Side-chain substitutions in a nanobody directed at a DsbD N-terminal domain

A site built largely from loops, where acidic side chains lie among hydrophobic ones and stretches of exposed backbone, poses a mixed chemical problem: a binder must cover nonpolar surface while satisfying the polar groups beside it. The target here is the N-terminal domain of a thiol:disulfide interchange protein, DsbD, from Sphingobacteriales, and the binder is a nanobody. Nothing has been measured, and all structures and binding effects are model predictions.

Target: MSDVVIWGFSTNKIGDKTYEVHFTPVVQSPWHIYSQTSPEGGALPTSISFNKNPLAVIDGNPKEVGKIVSKYEDVFGVTVKYFDGKADFVQTVKVRSNVKTNISGSIEFMICNDEECLPPQTVSFNIPLQ

Starting nanobody: QVQLQESGGGLVQPGGSLRLSCAASGRTDNTYGMSWFRQAPGKEREFVATAYWGSSRTFYADSVQGRFTVSRDNAKNTVYLQMNSLKPEDTAVYYCAIFRPPIGSRGAAYWGQGTQVTVSS

The predicted pose of the binder on its target:
């Protein structure tokens, strides 16, 4: 149970002072993790929060890469969204100068299978931008 | 197995307040949290609020936002619903529930017996 999800973090420099930061959950089958845009009420959507860094600008919201499954949950009257298979959350970050810096923060998420959900979990990250 | 017991219902005048409790017994560590629902006579059961285990996030139906507050006491395995500024439209039997995925499966839900709330002049 403690290893149902393992988060990977990586960066790509995609332009002058511009990076893509990848937040990649490796989720053990048959568990699944929820889209950031999944409605609340039941399973909690994934939420990525960034600590303030005066050297780095978080440009927009994280982009989602992966196959989304939509499922109507009649008890709550909402359509939840979760990933079928691999997922990646991609954040564009722009740095203000040529000095080395990091981005840090936390990810709050839930994972569920067809029978149960684990309680919400939070993981911390501190990712160097090279 | 999970057993749920609601308490704290009653008769109150419009504008008044009530505090509902839901005590859970049995295993809850493999669930997302606990939710409140209500059902008025002749109407379908509707969602009211959710409290999650291990998170400060809460969620409310639009009809109760700003008037109702959900909270929990982990030591007592109990969730509360503080209902303020009550209206006649809030009259219903209130249920607490714990769901297991897939949400909406009839075999995956545990419901309390319900507690009556009546808001009347």
């Amino acid at each position: 149970m403690s290893d149902v999800v393992i988060w990977g973090f990586s960066t790509n420099k995609i332009g002058d002072k511009t990076y893509e930061v990848h937040f990649t959950p490796v989720v053990q089958s048959p568990w699944h993790i929820y889209s950031q845009t999944s409605p609340e009420g039941g399973a909690l959507p994934t939420s990525i929060s960034f600590n303030k860094n005066p050297l780095a600008v978080i440009d927009g919201n994280p982009k989602e890469v992966g196959k989304i499954v939509s499922k109507y949950e009649d008890v709550f009257g909402v359509t939840v969204k979760y990933f079928d298979g691999k997922a990646d959350f991609v954040q564009t970050v722009k740095v203000r100068s040529n000095v080395k810096t990091n981005i840090s923060g936390s990810i709050e998420f839930m994972i569920c299978n067809d029978e149960e959900c684990l309680p919400p979990q939070t993981v911390s990250f501190n990712i160097p931008l090279q | 197995q999970v057993q749920l017991q609601e308490s704290g219902g009653g008769l109150v005048q419009p504008g008044g307040s009530l505090r509902l409790s839901c005590a859970a017994s049995g295993r809850t560590d493999n669930t997302y949290g606990m939710s409140w629902f209500r059902q008025a006579p002749g109407k379908e059961r509707e969602f009211v609020a959710t409290a999650y285990w291990g998170s400060s996030r809460t969620f409310y139906a639009d009809s109760v936002q700003g008037r109702f507050t959900v909270s929990r006491d982990n030591a007592k395995n109990t969730v509360y619903l503080q209902m303020n500024s009550l209206k006649p439209e809030d009259t219903a039997v209130y249920y607490c529930a714990i769901f297991r995925p897939p949400i909406g499966s009839r075999g995956a839900a545990y419901w309390g017996q319900g507690t009556q709330v009546t808001v009347s002049s």

Numbering is sequential along each chain and follows no antibody scheme. Each mutant is made from, and compared with, the best design so far, called the incumbent. Substitutions are always in the nanobody.

The first mutant combines P101G and P102E in CDR3, where Pro101 rests on target Cys112 and Glu115 to Cys117, and Pro102 on target Asp114. Predicted binding improves, and this becomes the incumbent. Glu102 hydrogen-bonds to target His32, Tyr34 and the Asn113 backbone, while nanobody Arg100 pairs its backbone with that of target Cys117. Removing the prolines may let the loop reach these partners, although neither substitution is tested alone.

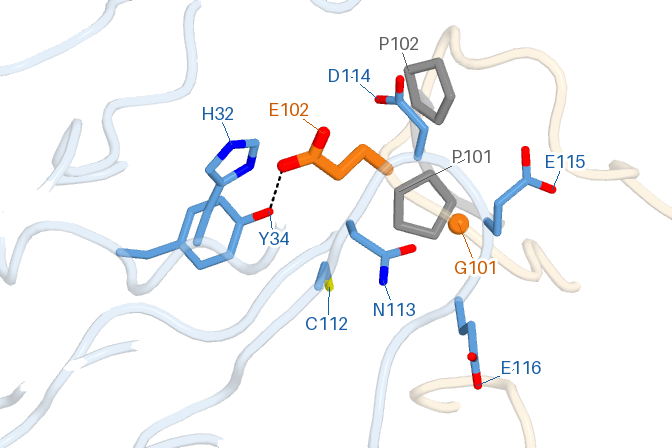
P101G and P102E near target His32, Tyr34 and Cys112 to Glu116, with old side chains gray, new ones orange and target residues blue. Throughout, dashed lines are the polar contacts of just the one model drawn; the text follows the consensus of the predictions, so the two can differ.

T31M alters a CDR1 threonine that grazes target Cys117 and Pro119, and R57W a CDR2 arginine that lies on target Leu44, bonds to the Pro45 backbone and forms a salt bridge with Glu108. This mutant is probably a far weaker binder than the incumbent. It yields no reliable complex; loss of the arginine's charge is a plausible but unisolated cause.

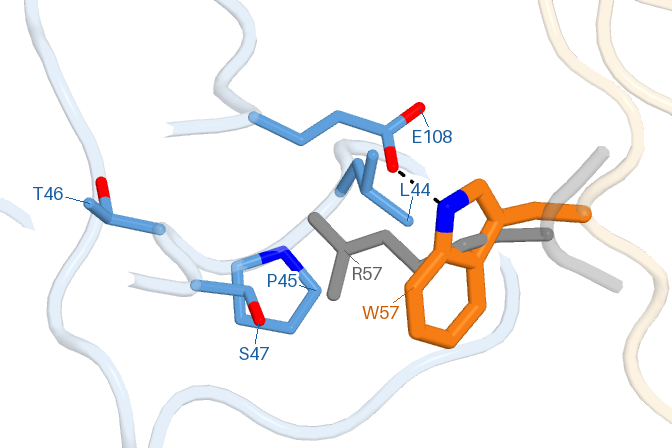
R57W beside target Leu44 to Ser47 and Glu108.

F59S replaces a CDR2 ring lying against target Glu40, Leu44 and Pro45. The interface is plausibly more stable, and Ser59 is carried forward. It hydrogen-bonds to target Glu40 and the Gly41 backbone, suggesting that this polar edge suits a small hydroxyl better than a phenyl ring.

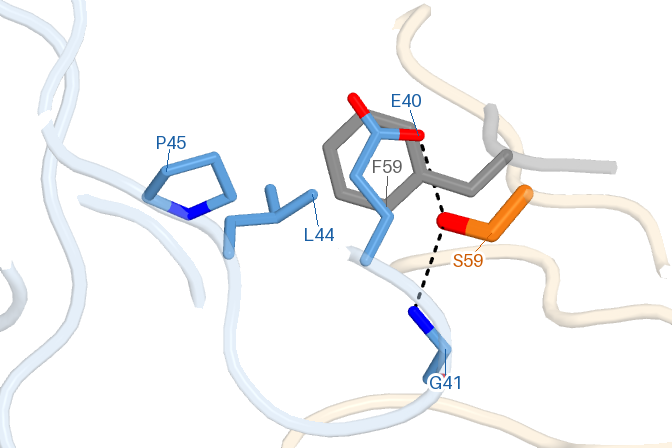
F59S with target Glu40, Gly41, Leu44 and Pro45.

I103N changes the CDR3 isoleucine that covers target Glu73, Val75 and Phe76 and bonds to Glu73 through its backbone. Predicted affinity falls below the incumbent's. Asn103 only skims target Lys71, Glu73 and Asp114, and nanobody Glu102 loses a salt bridge to Lys71. In this loop context, the amide apparently gives up hydrophobic contact without finding compensating bonds.

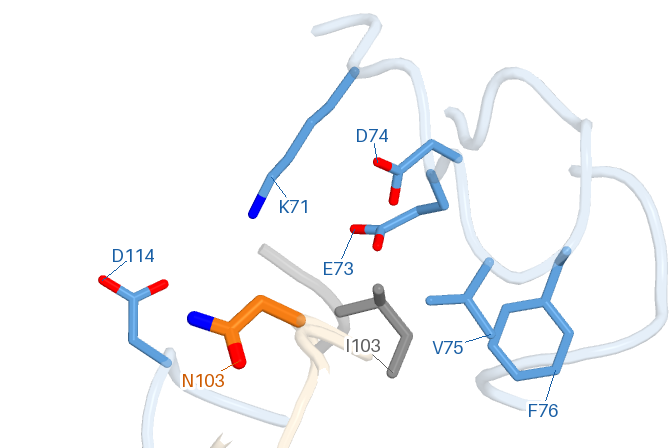
I103N with target Lys71, Glu73 to Phe76 and Asp114.

T50S, I103Y and R106P are made together. Thr50 in CDR2 bonds to the backbone of target Gly41, Ile103 covers target Val75 and Phe76, and Arg106 in CDR3 pairs backbones with target Asp114. The mutant is expected to bind more weakly. Its pose shifts, none of the new residues engages firmly, and framework Phe37 and Phe47 leave target Val75 and Phe76, respectively. The responsible substitution cannot be identified.

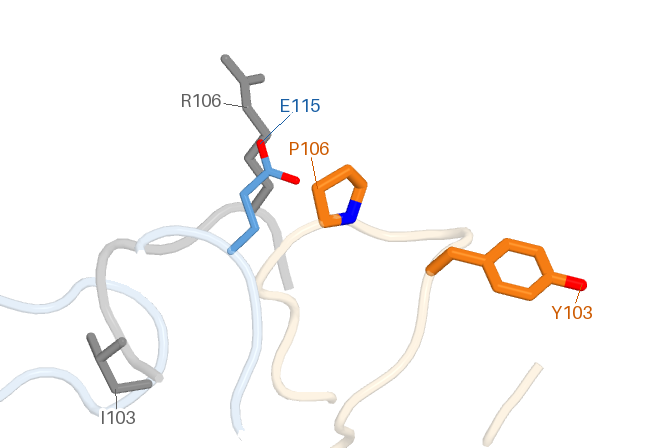
I103Y and R106P with target Glu115, the incumbent superposed on the mutant's pose.

T31V changes the lightly engaged Thr31, and S59F removes the hydroxyl bonded to target Glu40 and Gly41. Predicted binding is greatly weakened. Val31 has no consistent partner, Phe59 returns to its earlier contacts, and nanobody Thr50 loses its bond to target Gly41. This agrees with a preference for serine at 59, though Val31 may contribute.

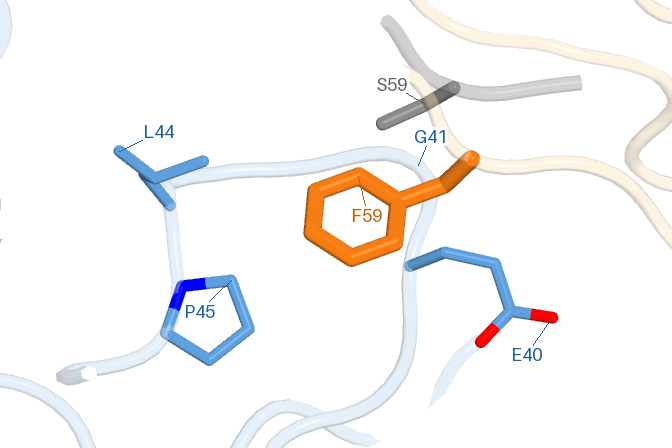
S59F with target Glu40, Gly41, Leu44 and Pro45.

T50N and G101F replace residues bonded to the target backbone at Gly41 and Glu115, respectively. Against the incumbent, this is probably the weaker binder. In a different pose, Asn50 makes no lasting contact and Phe101 lies among target Ala43, Phe76, Met110, Cys117 and Pro120. The ring finds hydrophobic partners, but perhaps at the expense of the original fit.

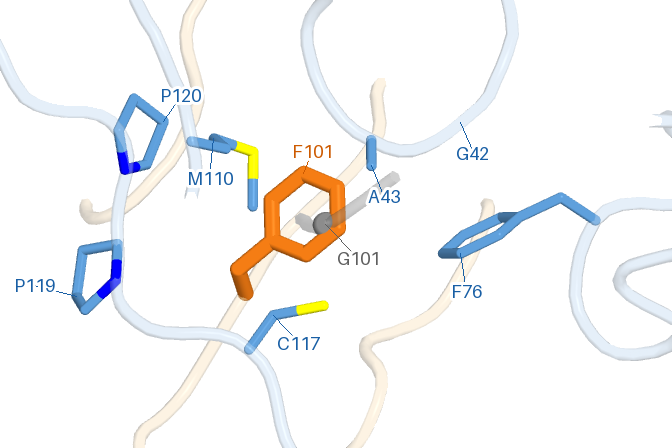
G101F with target Ala43, Phe76, Met110, Cys117 and Pro120, the incumbent superposed on the mutant's pose.

S35G removes a CDR1 side chain at the margin of target Gly41 and Phe76. The modelled interface is much less stable, with no dependable placement of the nanobody. Such slight contacts do not explain the result; serine may support the nanobody's own structure.

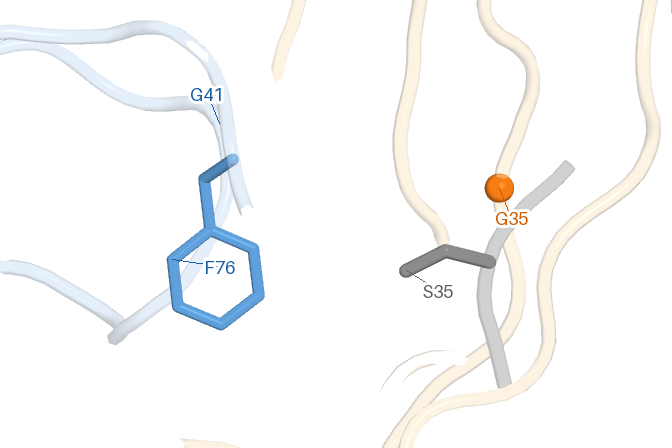
S35G near target Gly41 and Phe76.

T50Y enlarges the threonine bonded to the target's Gly41 backbone. It sharply lowers predicted affinity, and the model cannot place the binder with confidence. A phenol is probably too bulky so close to the target's main chain.

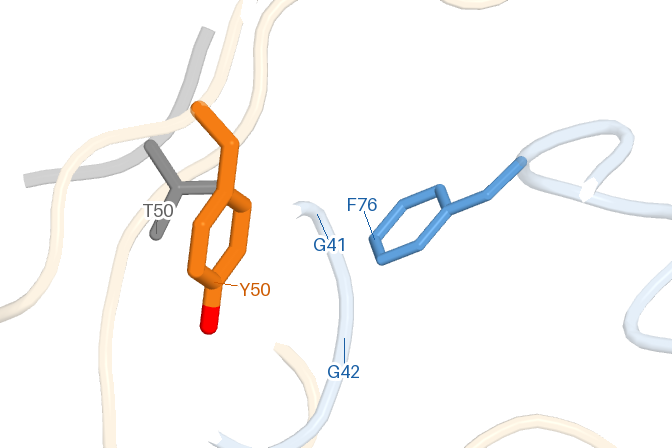
T50Y with target Gly41, Gly42 and Phe76.

G101Y adds a ring where glycine pairs backbones with target Glu115. The mutant is predicted to bind far more weakly. It adopts another pose, with Tyr101 against target Met110, Pro119 and Pro120. Together with the Phe101 mutant, this suggests that the incumbent's arrangement has no room for an aromatic residue here.

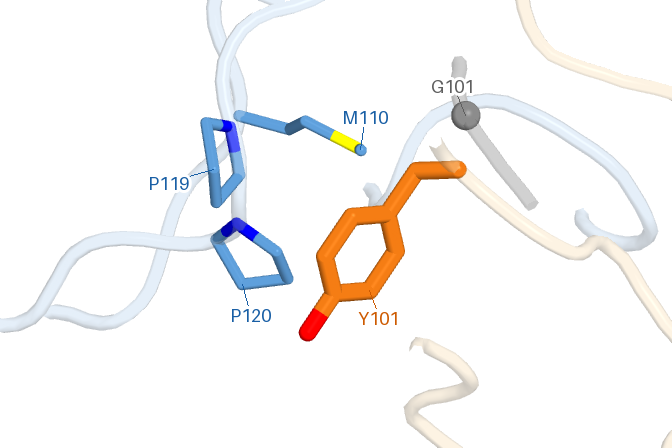
G101Y with target Met110, Pro119 and Pro120, the incumbent superposed on the mutant's pose.

Y52L replaces a CDR2 tyrosine that bonds to the target backbone at Gly41 and Gly42 and contacts Leu44, Met110 and Pro120. Computed binding is severely weakened, and no credible pose emerges. Leucine retains hydrophobicity but lacks the flat ring and hydroxyl that seem to fit this surface.

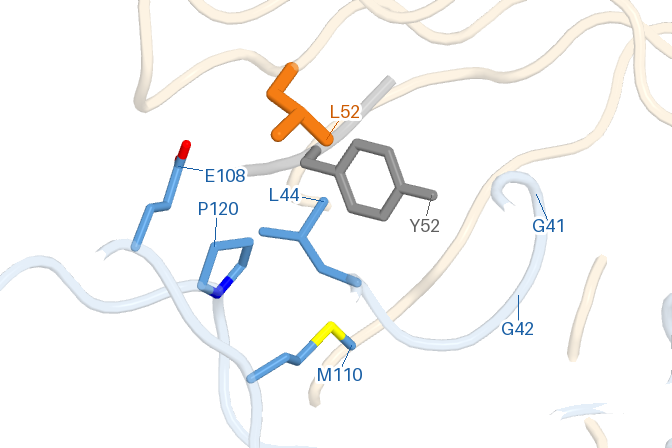
Y52L with target Gly41, Gly42, Leu44, Met110 and Pro120.

T50V and Y52R together alter both of these partners of the target's glycine loop. The mutant is probably much the weaker binder, and its placement is uncertain. Valine cannot donate threonine's side-chain hydrogen bond, and arginine puts charge against a largely nonpolar patch; either could be responsible.

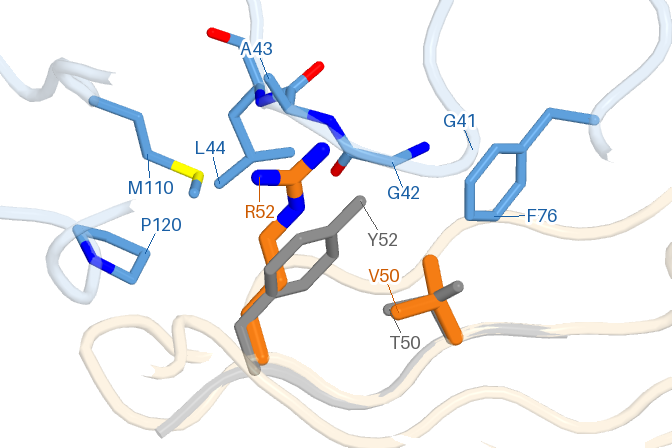
T50V and Y52R with target Gly41 to Leu44, Met110 and Pro120, the mutant superposed on the incumbent's pose.

N30D, Y32V and S59K form one mutant. In CDR1, Asn30 brushes target Glu116 and Cys117, and Tyr32 lies on target Gly42, Met110 and Cys117; Ser59 bonds to target Glu40 and Gly41. The interface is plausibly far less stable, and no trustworthy complex is obtained. Lost ring contact, crowding by lysine and an aspartate near target Glu116 are all possible causes.

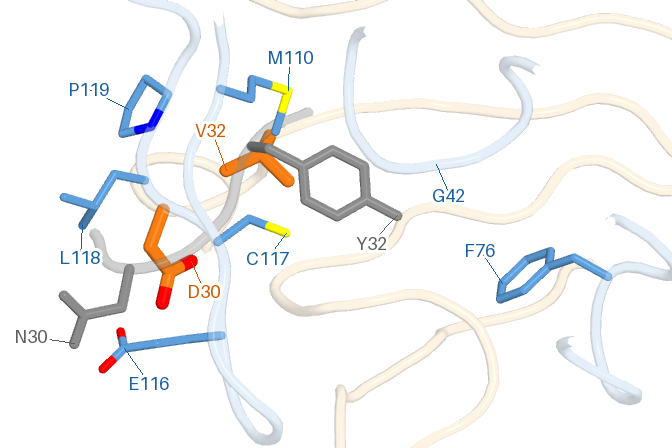
N30D and Y32V with target Gly42, Met110 and Glu116 to Pro119.

E102D shortens a glutamate that bonds to target His32 and Tyr34 and pairs with Lys71, but sits near the like charges of Glu73 and Asp114. Predicted affinity stays about at baseline, and the incumbent is kept. Asp102 retains the His32 bond and pairs backbones with target Asn113, while nanobody Arg106 gains a salt bridge to target Asp74. The gains may offset the lost Tyr34 and Lys71 contacts.

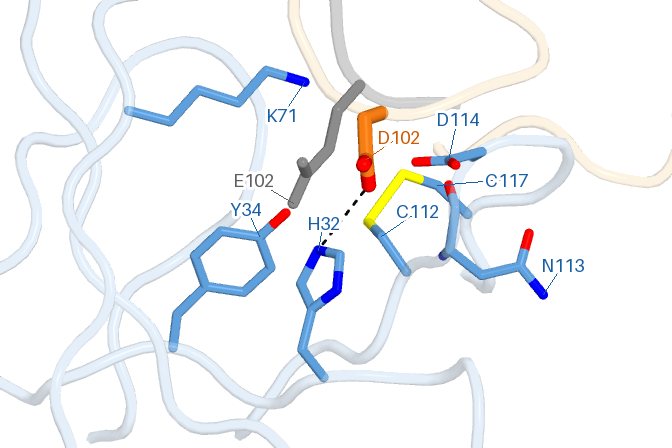
E102D with target His32, Tyr34, Lys71 and Cys112 to Asp114.

Y32L replaces the ring on target Gly42, Met110 and Cys117, while T58G in CDR2 and G104P in CDR3 alter residues just reaching target Glu40 and Glu73, respectively. The mutant is expected to bind less tightly. Leu32 keeps the tyrosine's partners and Pro104 meets target Glu73 and Val75, but nanobody Tyr52 loses its bond to target Gly41 and Ser59 its bond to Glu40. The added packing seemingly fails to repay these losses.

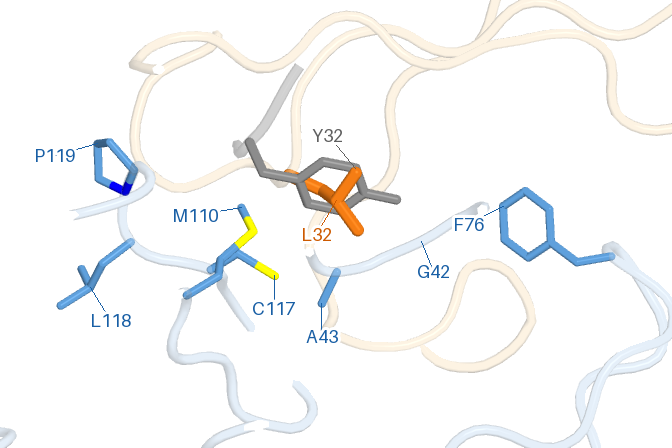
Y32L with target Gly42, Ala43, Met110 and Cys117 to Pro119.

S105Y and R106N change CDR3 residues that both bond to the backbone of target Asp114. Predicted binding is essentially unchanged, so the incumbent stands. Neither new residue holds a stable contact, which suggests that these bonds contribute little.

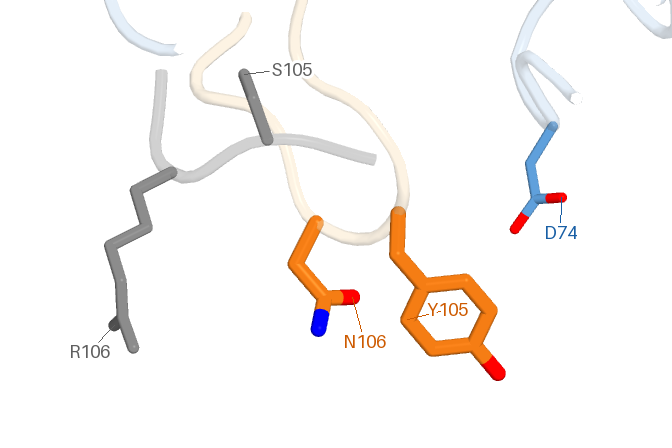
S105Y and R106N with target Asp74, the incumbent superposed on the mutant's pose.

R57Q neutralizes the arginine that forms salt bridges with target Glu40 and Glu108 and bonds to the Pro45 backbone. This is probably a far weaker binder. Gln57 still contacts target Leu44 and hydrogen-bonds to Glu108, though some CDR3 contacts also lapse. A neutral donor appears insufficient between these carboxylates, consistent with the Trp57 mutant.

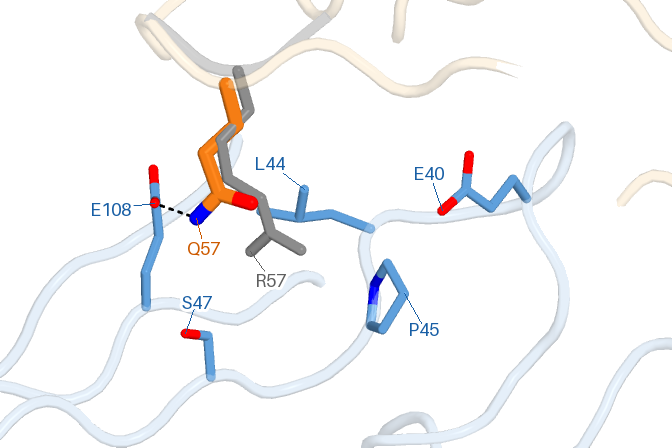
R57Q with target Glu40, Leu44, Pro45, Ser47 and Glu108.

T31Y, E102P and I103N are combined. Thr31 grazes target Cys117 and Pro119, Glu102 bonds to target His32, Tyr34 and Lys71, and Ile103 covers target Glu73, Val75 and Phe76. The interface is plausibly much more stable, and all three are retained. Tyr31 only brushes target Pro119, Pro102 rests on target Cys112 and Cys117, and Asn103 hydrogen-bonds to target Glu73, Asp74 and the Val75 backbone. Since I103N alone is unfavorable, context matters: proline may orient the amide while removing a negative charge from acidic surroundings. The individual contributions remain unresolved.

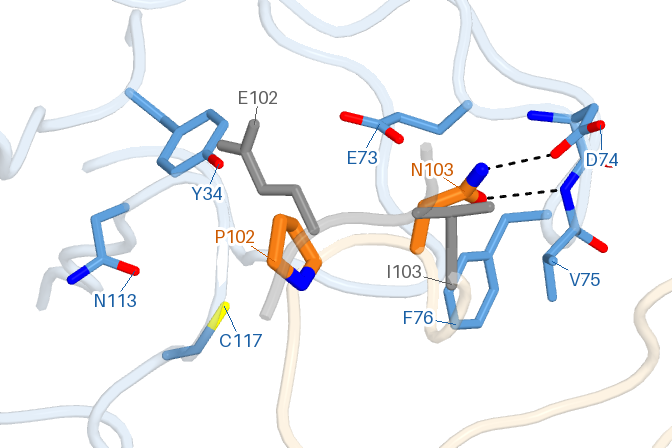
E102P and I103N with target Tyr34, Glu73 to Phe76, Asn113 and Cys117.

This last mutant is the best overall, with a confidently modelled interface and predicted binding far better than the starting design's. It carries T31Y, F59S, P101G and I103N, position 102 having returned to proline.

Final nanobody: QVQLQESGGGLVQPGGSLRLSCAASGRTDNYYGMSWFRQAPGKEREFVATAYWGSSRTSYADSVQGRFTVSRDNAKNTVYLQMNSLKPEDTAVYYCAIFRGPNGSRGAAYWGQGTQVTVSS

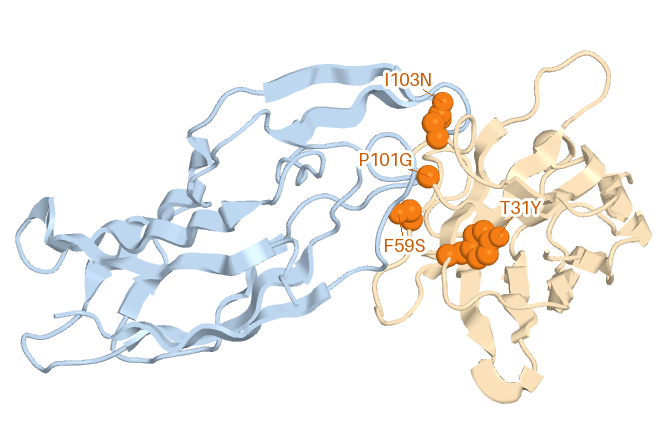
The final complex, with the target pale blue, the nanobody pale orange and side chains differing from the start as orange spheres.

The predictions favor a CDR2 with Thr50 and Tyr52 bonded to the target's glycine loop, a positive Arg57 at target Glu108, and a small polar Ser59 beside target Glu40. In the model, nanobody Tyr32 covers target Met110 and Cys117, while Phe37, Phe47 and Phe99 cover the target's Val75 and Phe76 patch, although those phenylalanines are never varied. In CDR3, the favored arrangement is Gly101, Pro102 against the target's cysteines, and Asn103 bonded to target Glu73 and Asp74, with the asparagine succeeding only alongside Pro102 and Tyr31. Positions 105 and 106 appear more tolerant. The predictions disfavor aromatic bulk at 50, 59 or 101, loss of the tyrosine at 52, a neutral residue at 57 and glycine at 35.